User: A tryptophan sits in a loop, just after a proline and a leucine, at the site of interest on a replication protein from Bacilli. The sequence may be one domain of it.

The target: MTINPTLAVKIGLNEAIVLQQIHYWLKKKLHIIEGRSWVYNTYKEWNQQFPLWSESTIKRVFKTLENLGYVISGNFNKSKLDQTKWYTIDYEKLRELEDGESAFTQITAVLVE

The starting minibinder, 63 residues long: QKKSSSKKAEDAEEAKKAFYSMLEDPDKSKKVFKEVEKKGFSKDELLKIYEEAAKKYFKELLQ

The predicted pose of the binder on its target:
Amino acid sequence: MTINPTLAVKIGLNEAIVLQQIHYWLKKKLHIIEGRSWVYNTYKEWNQQFPLWSESTIKRVFKTLENLGYVISGNFNKSKLDQTKWYTIDYEKLRELEDGESAFTQITAVLVE
Amino acid sequence: QKKSSSKKAEDAEEAKKAFYSMLEDPDKSKKVFKEVEKKGFSKDELLKIYEEAAKKYFKELLQ
Repeated sequence: MTINPTLAVKIGLNEAIVLQQIHYWLKKKLHIIEGRSWVYNTYKEWNQQFPLWSESTIKRVFKTLENLGYVISGNFNKSKLDQTKWYTIDYEKLRELEDGESAFTQITAVLVE
Repeated sequence: QKKSSSKKAEDAEEAKKAFYSMLEDPDKSKKVFKEVEKKGFSKDELLKIYEEAAKKYFKELLQ
């Protein structure tokens, strides 16, 4: 259950915290869609996990993780009026950091239990 | 006054440990934040303590 501190410096401490939290929920496998685990939380539920952050900070961190490709968003809501996003992690993308030109450790192996 | 400073330092260390435990087990988040908010820190102080706990947590995960 780990994010490399070097990765935290590169992607940002807040981003590393959120990535770790998403991984924690994905590991519980509460929502499996086509063989992939997803996390579904309202903004209120995310705010309860990060109450020191504003809603805009939470949204910005998730957007940054999506832009970097580490987090994938989706919409599997039954109602079209429900705009709550579903999130998962692209573990293959995280693994590329371990094999790439960076000094990162094997963070993918730790995130996949 | 001297006691107040010592108490605040003790509370900061307790908050740091509480945040660390929450990083280990996110299911504790609600309980930890309720406990920590009772200590009377400002939002800026809490953010600093939380960041210190998170840096320690990630550093130790390498070992």

What does the binder swap K55→I do?

Reply: Every structure and every effect on binding here comes from a computational model's assessment of the interface, and none is measured. K55, in the binder's third helix, has no assignable partners, because the starting design has no reliable placement on the target. The variant is predicted to bind about the same. A greasier side chain here seems insufficient to settle it, and the start remains the running best.

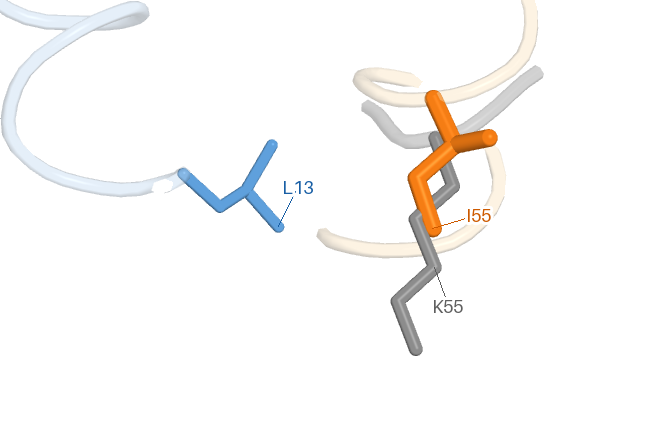
K55→I is shown with target L13; close-ups have the old side chain in gray, the new one in orange and target residues in blue. Only one of the repeated predictions is pictured each time, with dashes for its possible hydrogen bonds; the discussion ignores those that don't recur across predictions.

User: What about K55→Q/L61→I?

Reply: Both lie in helix 3, again without defined partners. The pair underperforms in silico and is dropped. The binder still has no dependable position, so contacts cannot explain the loss.

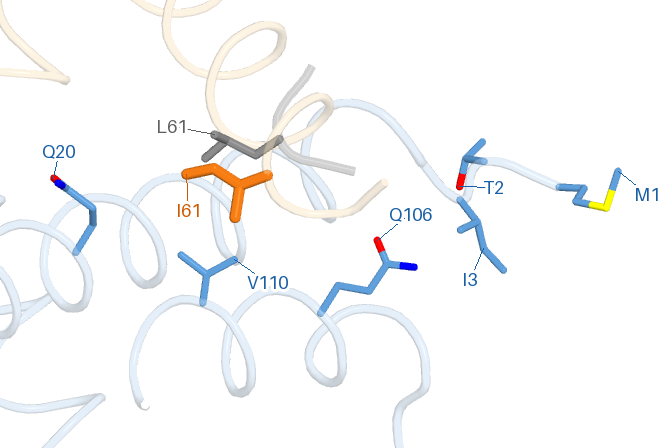
L61→I is shown with target M1, T2, I3, Q20, Q106 and V110.

User: And D25→N/Y57→F?

Reply: D25 is in a binder loop and Y57 in helix 3, neither with known contacts. This design is predicted to bind better and becomes the running best. It now docks in a defined way: N25 hydrogen-bonds to target Y24, and F57 rests against target Q20. Shedding a charge and a hydroxyl may make these surfaces easier to bury, though the two effects cannot be separated.

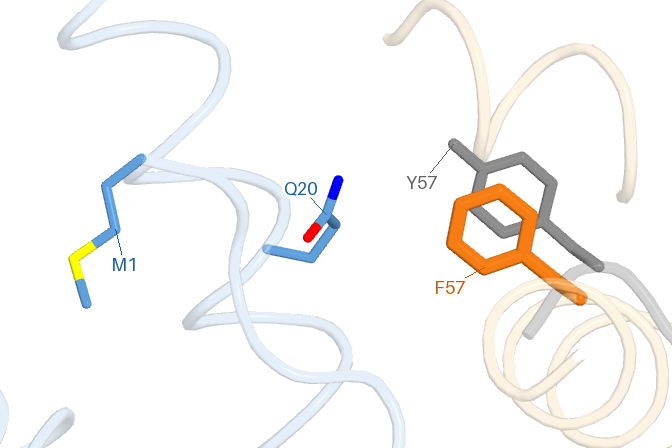
Y57→F appears with target M1 and Q20.

User: How does S29→L/K55→M fare?

Reply: S29, in helix 2, grazes target Q21, Q48 and Q49, while K55 lies against target L13. The variant is predicted to bind far worse and is discarded. Its docking becomes uncertain. Leucine may be too bulky beside those polar glutamines, but the methionine could also contribute.

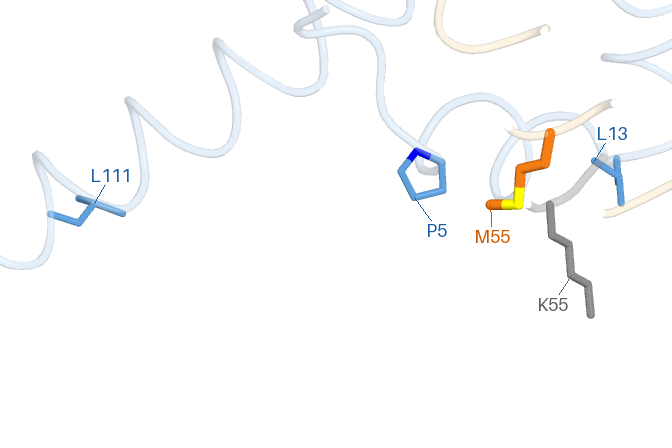
K55→M is drawn with target P5, L13 and L111.

User: What happens with F19→V/F33→Y?

Reply: F19, in helix 1, brushes target L52, and F33, in helix 2, covers target P51 and L52. This step underperforms badly in silico, leaving the running best unchanged. No reliable arrangement survives. Valine removes nonpolar bulk and tyrosine adds a hydroxyl near a hydrophobic loop, and either could spoil the fit.

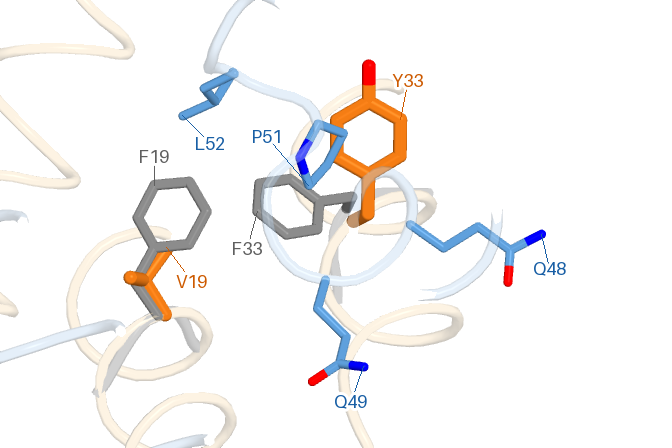
F19→V/F33→Y is laid onto the earlier design's pose, with target Q48, Q49, P51 and L52.

User: What does E51→N do alone?

Reply: E51, in helix 3, leans on target L13. The swap outperforms the running best in silico and is kept. N51 touches the same leucine, so the gain may come from removing a negative charge beside a nonpolar side chain, where a neutral amide costs less to shield from water.

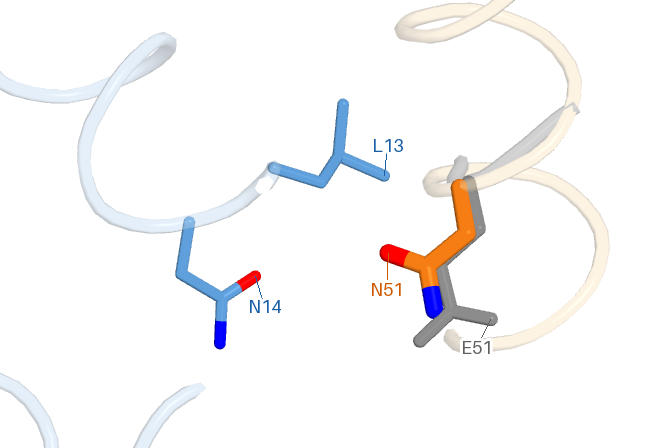
E51→N is shown with target L13 and N14.

User: And E24→A/L62→A?

Reply: E24, in helix 1, only skims target Y24, and L62, in helix 3, meets target P5 and I107. Predicted binding is better, so both alanines carry forward. A24 still skims Y24, A62 keeps only P5, and binder L23 now reaches target I17. Smaller side chains may let the helices settle closer, although neither swap is tested alone.

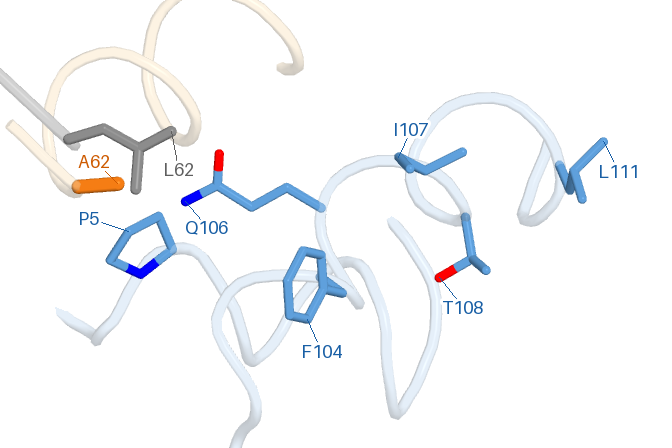
L62→A appears with target P5, F104, Q106, I107, T108 and L111.

User: What comes of L46→F/Y50→H?

Reply: Both are in helix 3, where L46 contacts target L52 and Y50 nestles against target I17, L52 and W53, the loop tryptophan. The design is predicted to bind much worse and is set aside. It loses its defined placement. Phenylalanine might crowd the loop, or the smaller, more polar histidine might cover this hydrophobic patch poorly.

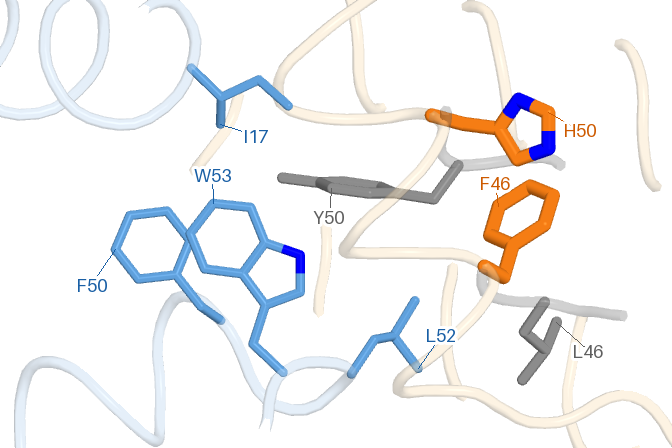
L46→F/Y50→H is overlaid on the earlier design's pose, with target I17, F50, L52 and W53.

User: And Y50→F by itself?

Reply: This removes just the hydroxyl from the tyrosine lying against target I17, L52 and W53. It underperforms in silico by a wide margin, so Y50 stays. With the docking again unresolved, the hydroxyl appears to matter, which would also fit the histidine result. No hydrogen bond is identified for it, however, so the contacts do not say why.

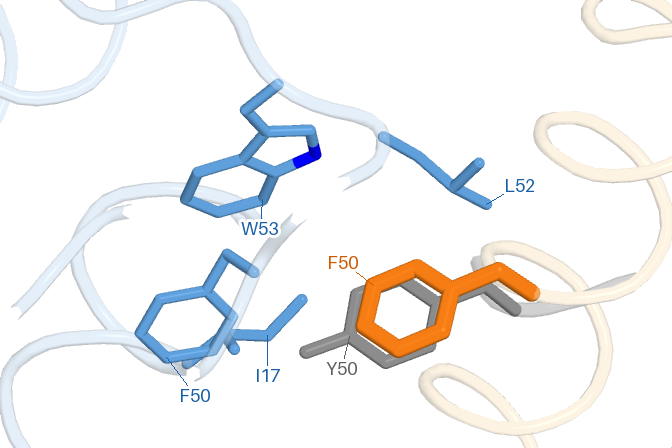
Binder Y50→F is drawn with target I17, F50, L52 and W53.

User: How about F19→Y/A24→S?

Reply: These helix 1 residues lightly touch target L52 and Y24, respectively. Predicted binding is essentially unchanged, and the running best stands. Both light contacts persist, suggesting that there is room for a hydroxyl at these edges but little to gain from one.

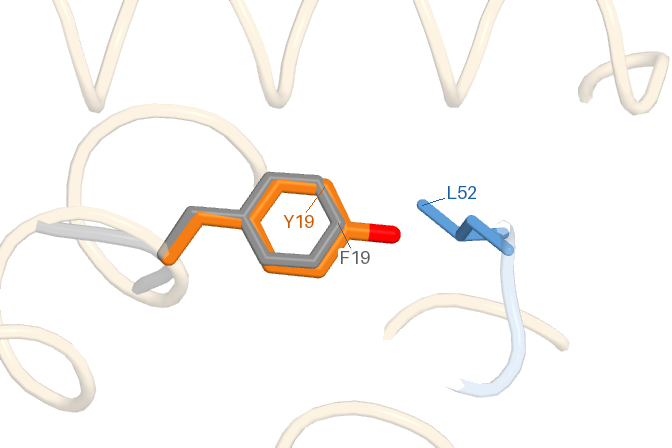
F19→Y is shown with target L52.

User: What does S29→T/F33→M do?

Reply: In helix 2, S29 by now has no consistent partner, and F33 sits on target P51 and L52. Together the swaps outperform the running best in silico and are adopted. T29 meets target P51, M33 retains both loop contacts, and binder F19 now presses on target L52. Threonine's extra methyl and methionine's flexibility may fit the loop more snugly, without the bulk of the leucine tried at 29. The credit belongs to the pair.

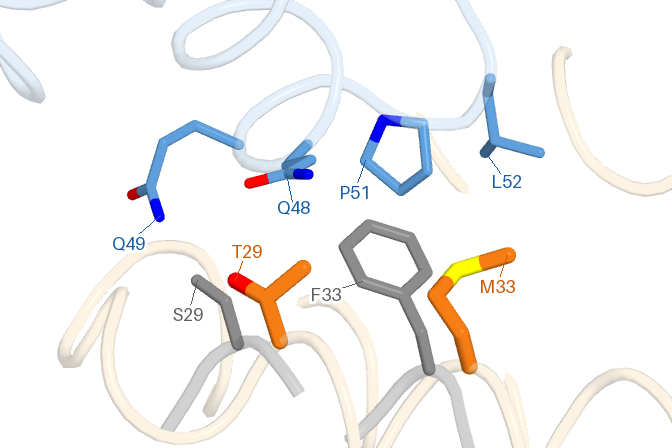
S29→T/F33→M appears with target Q48, Q49, P51 and L52.

User: And S5→P/D27→E?

Reply: Binder S5, in helix 1, makes no lasting target contact. D27, in helix 2, hydrogen-bonds to target Y24 and forms a salt bridge with target K28. The result is predicted to bind better and becomes the running best. E27 keeps both interactions and also lies along target Y24 and W25, while the new proline finds no partner. Elsewhere, binder F58 gains target P5, and the A62 backbone hydrogen-bonds to target Q106. Glutamate's extra methylene plausibly supplies surface for the aromatic rings, though an indirect effect of the proline remains possible.

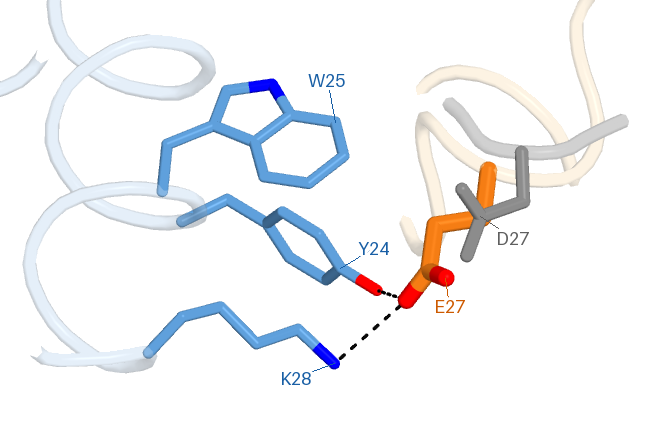
D27→E is drawn with target Y24, W25 and K28.

User: What about F19→D/K59→L?

Reply: F19 rests on target L52, and K59, in helix 3, just reaches target P5. This step is predicted to bind far worse and is rejected. The binder no longer settles in a clear position. A carboxylate beside L52 is a likely cause, since tyrosine is tolerated at 19, but the swap at 59 cannot be cleared.

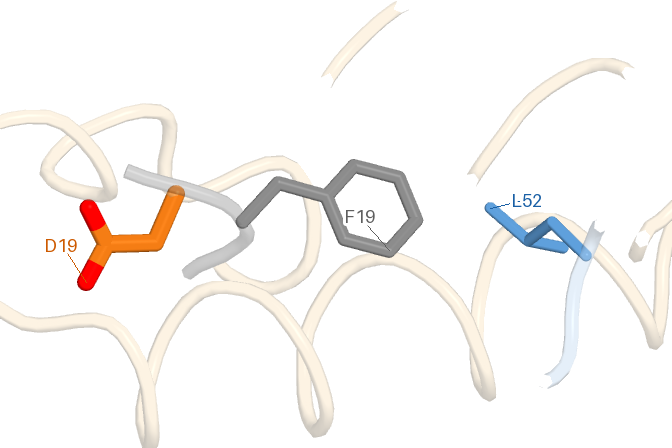
F19→D is laid onto the earlier design's pose, with target L52.

User: How does K7→Q/K55→I compare?

Reply: K7, in helix 1, has no steady partner, and K55 lies against target L13. The variant performs about level in silico and is not kept. Q7 stays free, I55 contacts L13, and the hydrogen bond from binder A62 to target Q106 disappears. Lysine's carbon chain may already provide what isoleucine offers.

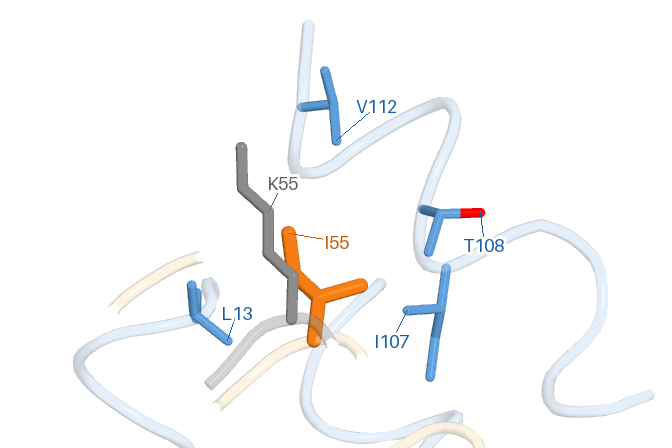
K55→I is shown with target L13, I107, T108 and V112.

User: And K34→A/E37→K?

Reply: Neither of these helix 2 residues holds a target contact. The design is predicted to bind much as before, so the running best remains. The new side chains also stay clear of the target, which probably explains the flat result, although binder F58 loses touch with target P5.

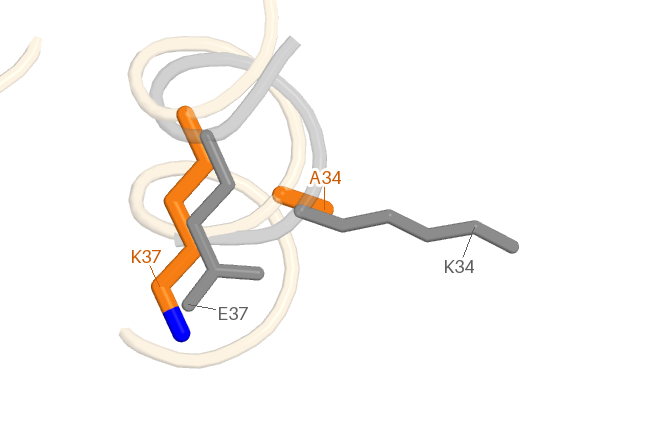
K34→A/E37→K is shown, with no target residue close enough to draw.

User: What happens with L23→F/F58→L?

Reply: L23, in helix 1, touches target I17, while F58, in helix 3, fits among target I3, P5, L13, A16, I17 and Q20. The pair underperforms in silico and is dropped. F23 still meets I17, but L58 keeps only A16 and I17. Binder Y50 also loses target I17, and A62 loses its hydrogen bond to target Q106. Leucine probably underfills the space the ring occupies, though the larger residue at 23 could also shift the helices.

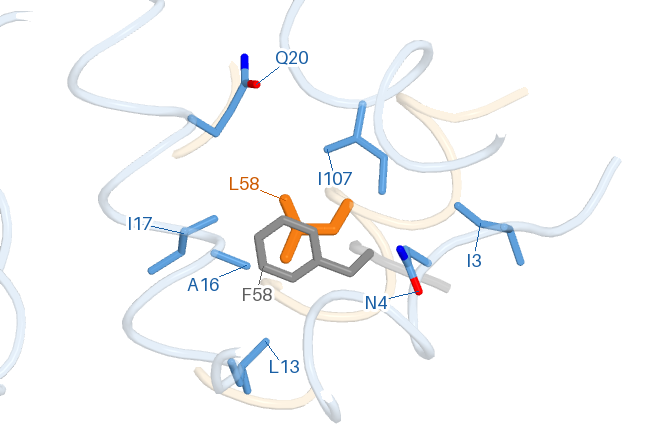
F58→L appears with target I3, N4, L13, A16, I17, Q20 and I107.

User: Which design is best overall?

Reply: It carries S5→P/E24→A/D25→N/D27→E/S29→T/F33→M/E51→N/Y57→F/L62→A. It is predicted to bind far better than the start, with a confidently modelled interface.

Its sequence: QKKSPSKKAEDAEEAKKAFYSMLANPEKTKKVMKEVEKKGFSKDELLKIYNEAAKKFFKELAQ

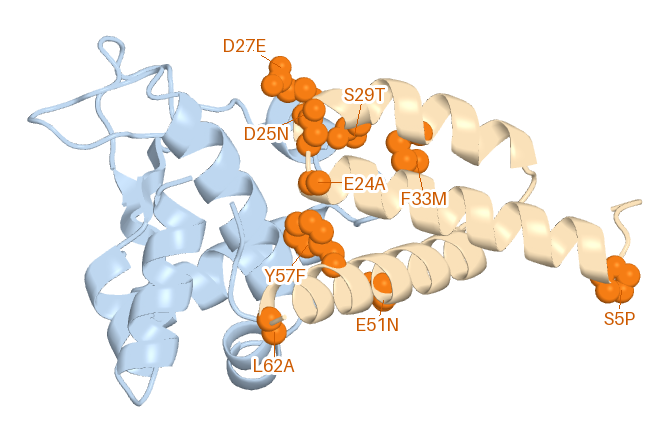
The whole final complex has the target in pale blue, the binder in pale orange and side chains that differ from the start as orange spheres.

User: What does this target want from a binder?

Reply: The predictions favor broad nonpolar coverage with a few polar anchors. At the target's P51, L52 and W53 loop, they favor tyrosine at binder position 50, hydroxyl included, supported by L46, an aromatic ring at 19, and the T29 and M33 pair. Around target L13 and I17, they favor phenylalanine at binder position 58 and a neutral residue at 51, with L23, A54 and K55 completing the surface. Nearby, binder F57 meets target Q20, and a small A62 offers its backbone to target Q106. At target Y24, W25 and K28, they favor a hydrogen-bonding amide at binder position 25 and a long acidic side chain at 27.

The predictions disfavor replacing binder Y50. They also count against designs with valine or aspartate at 19, leucine at 29 or 58, or tyrosine at 33, although each of those comes with a second swap. Only the preferences at 50 and 51 rest on single swaps that change the outcome.